# Mutating a nanobody against a fungal DRBM domain

The target is a DRBM domain-containing protein from Agaricomycetidae.

Target sequence: MAVLQRKNRSDALSWNESTGGPGHAPIWTCKCKIEGEVKGVGTAAHKQDARNIAAEEALKALIDSGWS

Starting nanobody, numbered sequentially along the chain: QVQLVETGGGLVQTGGSLRLSCKASGRTSDIYIMGWFRQAPGKERDFVAKIAVLDGSTTYADSVKGRFTISRDNASNMVYLLMNNLKPEDTAVYYCAASVVIIESPTRGRITDYWGQGTQVTVSS

This is the structural model for those sequences.
């Protein structure tokens, strides 16, 4: 018998950050994963900028794929 | 935490109109989507409409396109569902929902949904 349920959904988010490029001018790459899948990638001279770019891309993917 | 409170439900005749309101309070700055779901007796909770906080883009279930309009007032943290040309099959409890990003550490977080208690909409023949 079907039971009326209030759904609570929780998706795991994680960030992975790395550097590359010339040692005196490193380039940061940040990957934002949702449930283990990369949904956003950001690359920038500063870590927080790369993180923000990755987060924005992942958020757009969540909006496009969530709730429907 | 986020709290959602729906108002505006009621009894309306086929072809009529109704506007639902949802007030979000608490840590509302972390909300990235708000929307509406509905659940008819004996059925699963179904998506109705969503609105993205960032750019205001909207998405509707096929069954309500052209009849329902979702909108959001950023200043008041209010989301509305204007329901026109109502049909008996629109009868359901309507739930406001918000999806929120929660940061748990510098490298980890989660996405979670918050739900209102629901408001009954009944469309009579």
């Amino acid at each position: 018998m079907a039971v009326l349920q209030r759904k609570n959904r929780s998706d795991a988010l994680s960030w992975n950050e790395s550097t590359g490029g010339p040692g005196h001018a490193p380039i940061w790459t940040c990957k934002c994963k949702i449930e283990g899948e990369v949904k956003g990638v950001g690359t920038a001279a500063h870590k927080q900028d790369a993180r923000n770019i990755a987060a924005e891309e992942a958020l757009k993917a969540l909006i496009d794929s969530g709730w429907s | 935490q986020v709290q959602l409170v729906e108002t505006g439900g009621g009894l309306v005749q086929t072809g009529g109109s109704l506007r639902l309101s949802c007030k979000a309070s608490g840590r509302t700055s972390d909300i990235y989507i708000m929307g509406w779901f509905r659940q008819a007796p004996g059925k699963e909770r179904d998506f109705v409409a969503k609105i993205a906080v960032l750019d205001g883009s909207t998405t509707y279930a096929d069954s309500v396109k052209g009849r329902f309009t979702i909108s959001r007032d950023n200043a008041s943290n209010m989301v509305y569902l204007l329901m026109n040309n109502l049909k008996p099959e629109d009868t359901a409890v309507y739930y406001c929902a918000a999806s929120v990003v929660i940061i748990e550490s510098p490298t980890r977080g989660r996405i979670t949904d918050y739900w209102g208690q629901g408001t009954q909409v009944t469309v009579s023949s």

All structures and outcomes here are computed, and none has experimental support.

## M34T+I111P+D113G

The binder's I111 pairs backbones with target D11 and contacts L13 and L62. Binder D113 salt-bridges target R9 and hydrogen-bonds to W67, which binder M34 grazes. Will these mutations strengthen predicted binding?

Result: No, predicted binding weakens, and no reliable pose emerges. Proline cannot donate a backbone hydrogen bond and glycine cannot form a salt bridge, so either could contribute.

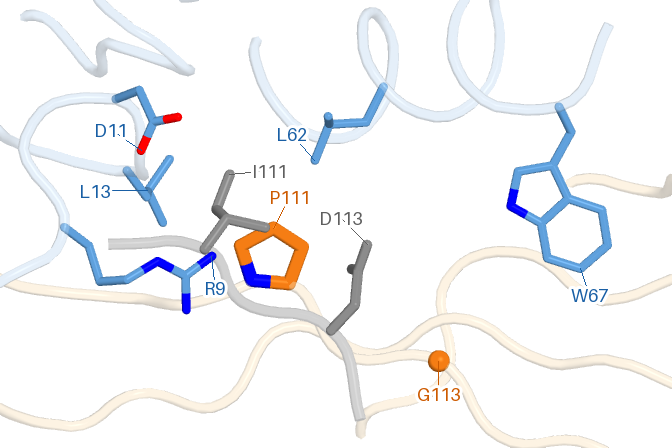
I111P and D113G near target R9, D11, L13 and W67, with old side chains gray, new ones orange and target residues blue. In every panel, a dashed line is a polar contact in that particular model; the text follows the consensus of the predictions, so the two can differ.

## Y32Q+G35A+I111P

In CDR1, Y32 rests against the target's L59, L62 and I63, while G35 skims W67. I111 again becomes proline. Is this likely to hurt the interaction?

Result: Yes, it likely does, and the binder's placement is uncertain. The recurring I111P is a suspect, though it is never tested alone.

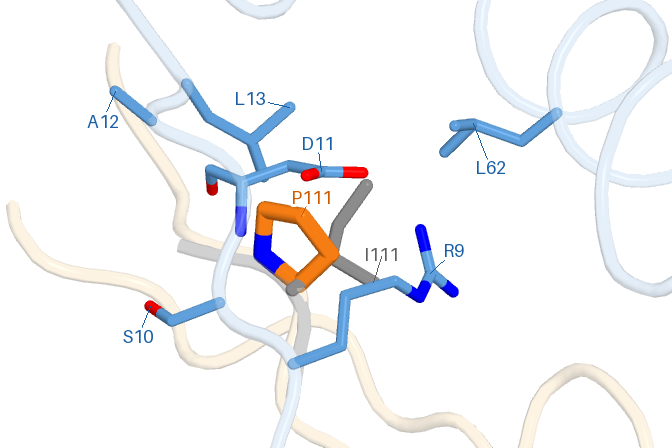
I111P overlaid on the earlier pose, near target D11, L13 and L62.

## D55G

D55, in CDR2, makes no lasting contact with the target. Does this variant gain or lose predicted affinity against the incumbent, the best design so far?

Result: Neither; predicted affinity is conserved. Glycine makes no contact either, and binder W115 loses target R6 at no evident cost.

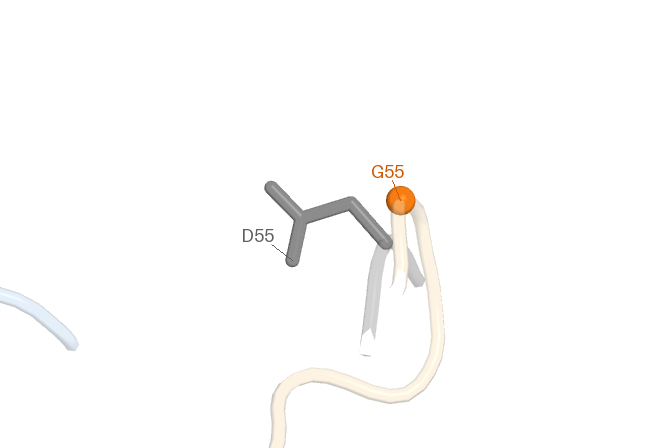
D55G, with no target residue close enough to draw.

## R108K

R108, in CDR3, brushes the target strand at L13, S14 and W15. What happens to predicted affinity with lysine here?

Result: Predicted affinity holds steady. Lysine keeps the charge and the same light contacts, suggesting that arginine adds nothing special.

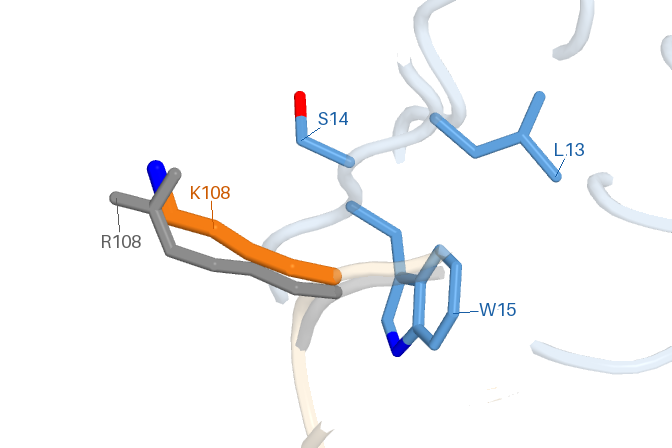
R108K beside target L13, S14 and W15.

## S105L

The binder's S105 only grazes target R51. Will leucine let the binder engage more strongly in the model?

Result: No, modelled binding is about as strong. Leucine finds no steady partner, which probably explains why its bulk adds nothing. Elsewhere, binder I111 gains target R9 and binder W115 loses R6.

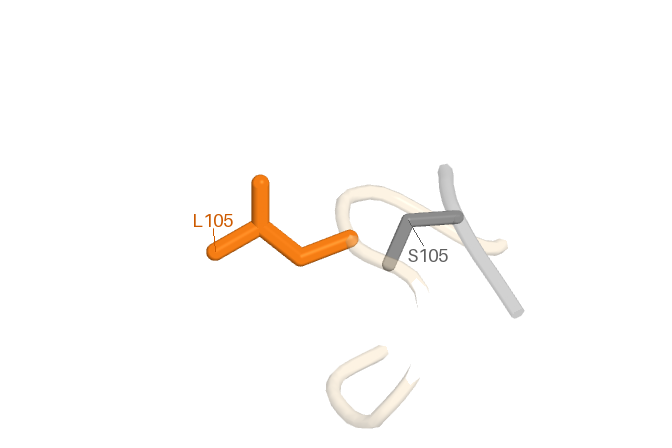
S105L, with no target residue within drawing range.

## D30G

D30, in CDR1, has no persistent partner on the target. Would you expect glycine to harm the interaction?

Result: No, it is predicted to help, and this variant becomes the incumbent. Glycine also makes no steady contact, so the contacts do not explain the gain.

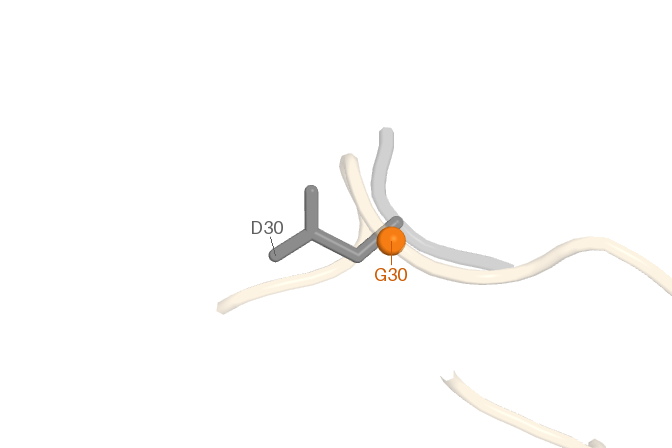
D30G, with no target residue near enough to show.

## G35D+T107I+G109N

The binder's T107 and G109 pair backbones with target W15 and L13, respectively, and its G35 skims W67. Is predicted affinity gained or lost?

Result: Much predicted affinity is lost, and no dependable pose remains. Aspartate may bury a charge near the target's tryptophan, or asparagine may distort the paired strand.

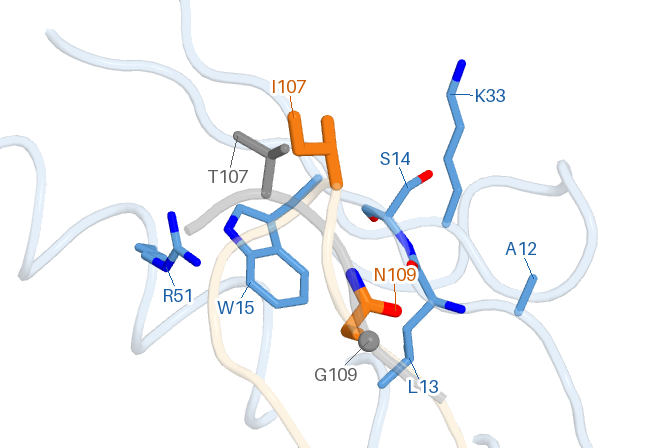
G109N and T107I overlaid on the earlier pose, near target L13, S14 and W15.

## I33L+T107V+R110I

Binder I33 lies against target I63 and W67, T107 pairs with W15, and R110 brushes S10, D11 and L13. How does predicted affinity respond?

Result: It holds steady in the model, so the incumbent stays. L33 keeps target W67 and trades I63 for G66, I110 remains peripheral, and binder S99 loses W67. V107 preserves the backbone pairing, suggesting that threonine's hydroxyl is dispensable.

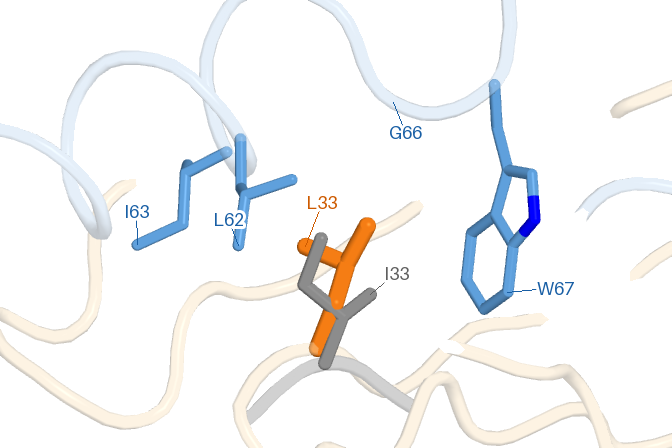
I33L near target I63, G66 and W67.

## L54V+V101I+T107S

The binder's L54 lightly touches target E56 and K60, V101 grazes L13 and L59, and T107 pairs with W15. Will predicted binding strengthen?

Result: Yes, predicted binding is stronger, and all three mutations are carried forward. V54 now skims target I63, I101 also reaches L62, S107 keeps its pairing, and binder D113 settles against R9. The hydrophobic fit may be snugger, but no single mutation can be credited.

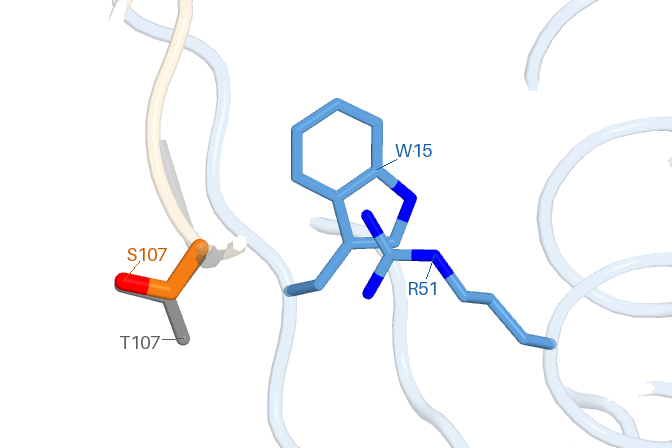
T107S near target W15 and R51.

## Y32M+S99R+P106Q

Binder Y32 and S99 both hydrogen-bond to target R9 in the incumbent. Y32 also covers L59, L62 and I63, S99 contacts W67, and P106 makes a backbone hydrogen bond to R51. Is this combination likely to hurt binding?

Result: Yes, it likely hurts a great deal, and the model cannot place the binder with confidence. Removing the hydroxyls that held target R9, while adding a positive charge nearby, may undermine this pose.

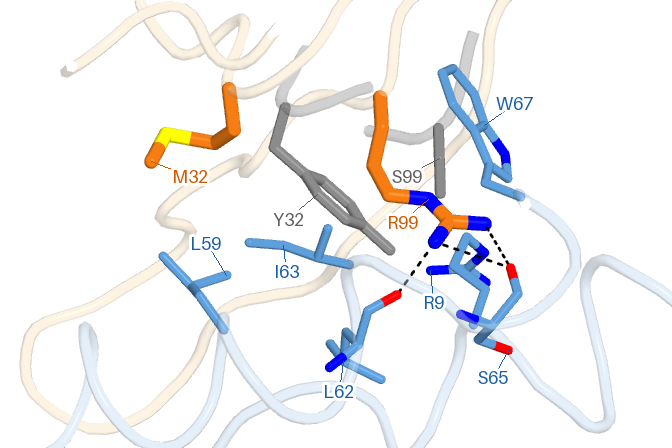
S99R and Y32M near target R9, L59, L62, I63 and W67.

## Y32M+A52F+S99R

Y32 and S99, the binder's partners for target R9, change as before. A52, in CDR2, sits against target I63. Does the variant gain or lose predicted affinity?

Result: It gains a great deal of predicted affinity and becomes the incumbent. The pose shifts. M32 lies along the target helix at N52, A55, E56 and L59, F52 meets E56 and K60, and R99 rests against W67. Binder V54 gains N52 and a backbone hydrogen bond to E56. Binder I33 trades I63 for L59, and K50 loses its bonds to the I63 and G66 backbone.

Phenylalanine may support the new pose by covering the aliphatic stems of the target's charged side chains. The previous variant also differs at 106, however, so A52F is not isolated.

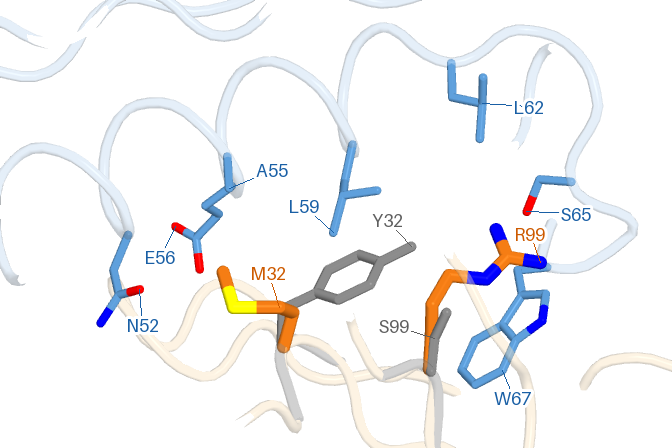
Y32M and S99R near target N52, E56, L59 and W67, with the old binder overlaid on the new pose.

## V54E

Binder V54 now nestles against target N52, I53 and E56, with a backbone hydrogen bond to E56. What does glutamate do to predicted affinity?

Result: Predicted affinity falls sharply. E54 keeps the hydrogen bond and contact with target E56 but loses N52 and I53. Lost hydrophobic packing and repulsion between the glutamates are the likely causes.

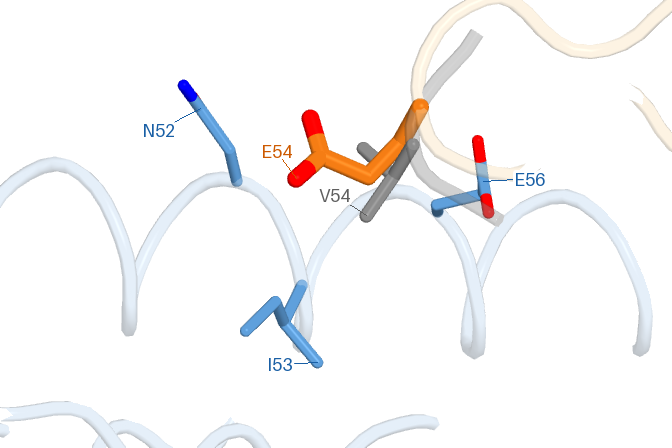
V54E beside target N52, I53 and E56.

## R99Y+P106Q+S107W

The binder's R99 leans on target W67, while P106 and S107 use their backbones to bond with R51 and W15. Will these larger residues tighten modelled binding?

Result: No, modelled binding is far weaker. Y99 adds target L59 and W107 adds E17, but Q106 loses R51, and binder D113 loses both its hydrogen bond and its packing with W67. Tyrosine may crowd that site, so new contacts need not mean a better fit.

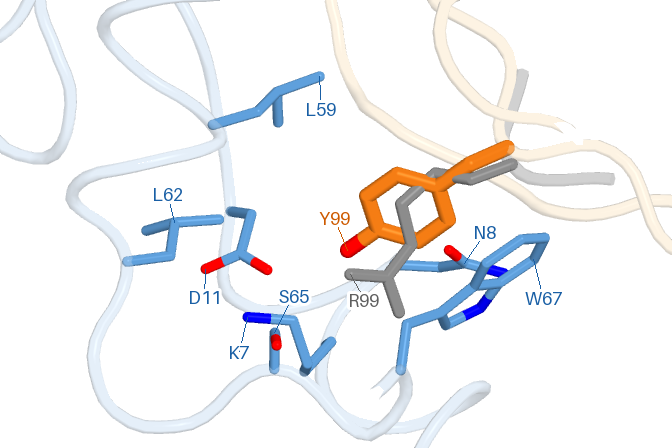
R99Y near target L59, L62 and W67.

## P106Q+R108K+Y114F

Binder P106 bonds to target R51, R108 brushes L13 through W15, and Y114 has no regular partner. Should we expect these mutations to hurt?

Result: No, the interaction probably stays the same, and the incumbent stands. Q106 keeps the backbone bond, K108 remains peripheral, and F114 stays out of contact. P106Q therefore seems tolerable here, and unlikely to explain the preceding loss alone.

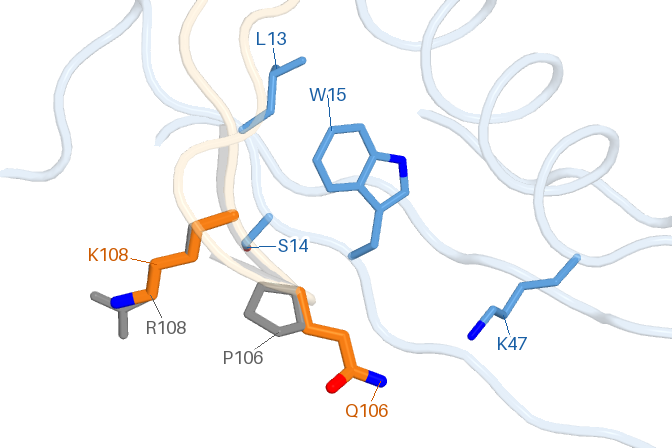
R108K and P106Q near target L13, S14, W15 and K47.

## M32D+A97P+S107M

Binder M32 lines the target helix from N52 to L59, A97 contacts W67, and S107 pairs with W15. Does predicted affinity rise or fall?

Result: Predicted affinity falls steeply, with no trustworthy pose. Aspartate would put a negative charge near target E56, and proline could distort the base of CDR3, though the effects cannot be separated.

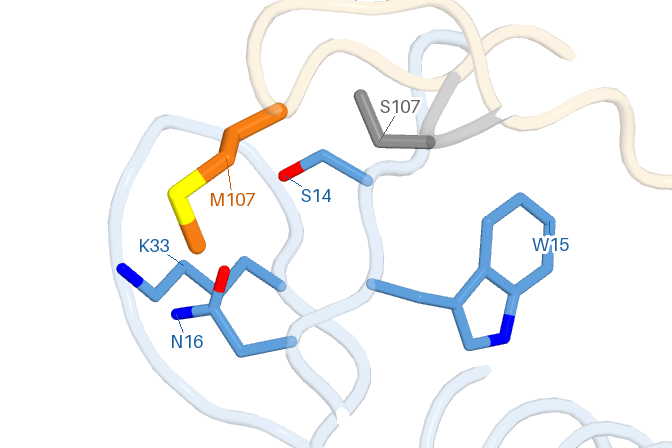
S107M overlaid on the earlier pose, near target S14, W15 and N16.

## I33W+I103L+G109S

The binder's I33 touches target L59 and W67, I103 rests on W15, and G109 pairs with L13. What happens to computed affinity?

Result: Computed affinity drops greatly, and the pose is unresolved. Tryptophan may be too large where leucine was tolerated earlier. Both variants replacing G109 also lose their pose, hinting that glycine matters, although each carries other mutations.

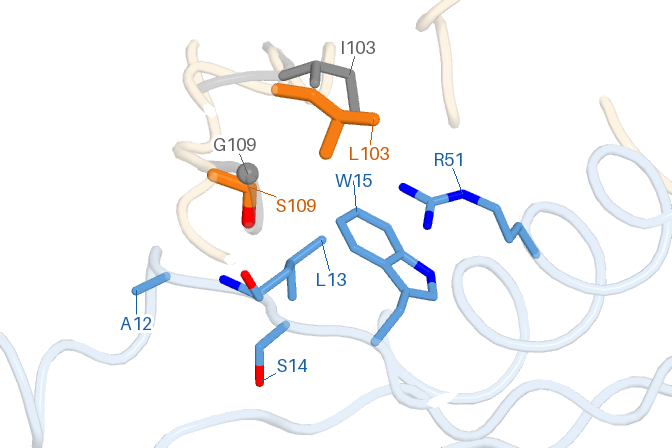
G109S and I103L overlaid on the earlier pose, near target L13, W15 and R51.

## V54L+R99I+R110Y

Binder V54 fits against target N52, I53 and E56, R99 contacts W67, and R110 grazes D11. Will this variant engage more strongly in the model?

Result: No, modelled binding is weaker. L54 loses target I53, I99 adds I63, and Y110 makes only light contacts. Binder F47 and K50 shift toward target G66, giving up F47's packing against W67 and S68 and K50's bond to the W67 backbone. A poorer fit at either site could be responsible.

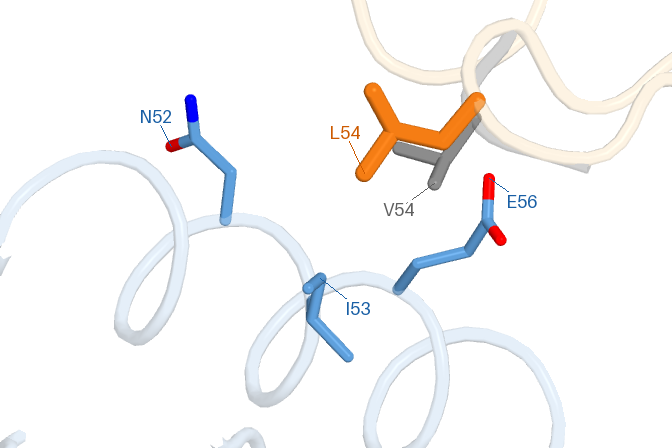
V54L near target N52, I53 and E56, with the old binder overlaid on the new pose.

## What the target asks of a binder

The best design overall carries D30G+Y32M+A52F+L54V+S99R+V101I+T107S. It is predicted to bind far better than the start, with moderate confidence in its interface.

Final sequence: QVQLVETGGGLVQTGGSLRLSCKASGRTSGIMIMGWFRQAPGKERDFVAKIFVVDGSTTYADSVKGRFTISRDNASNMVYLLMNNLKPEDTAVYYCAARVIIIESPSRGRITDYWGQGTQVTVSS

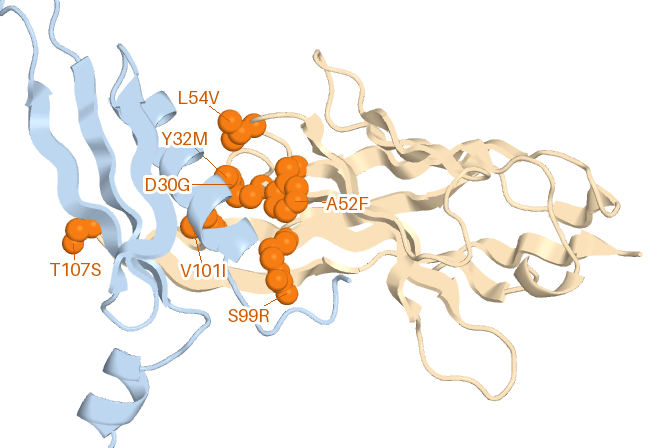
The final complex, with the target pale blue, the binder pale orange and side chains that differ from the start as orange spheres.

The predictions favor a CDR3 whose S107, G109 and I111 pair backbones with target W15, L13 and D11. Hydrophobic side chains at binder 101, 103 and 111 cover that stretch, while 108 appears more forgiving.

They also favor enclosing target W67 with binder I33, F37, F47, K50, A97, R99 and D113, combining nonpolar packing with hydrogen bonds from K50 and D113. Along the target helix, the preferred pose uses hydrophobic M32, F52 and a compact V54, with binder D55 and S57 engaging target K60.

The clearest thing to avoid is glutamate at binder 54, beside target E56. Evidence from combined mutations also cautions against aspartate at 32 or 35, proline at 97 or 111, replacing G109, and bulky aromatics at 33 or 99.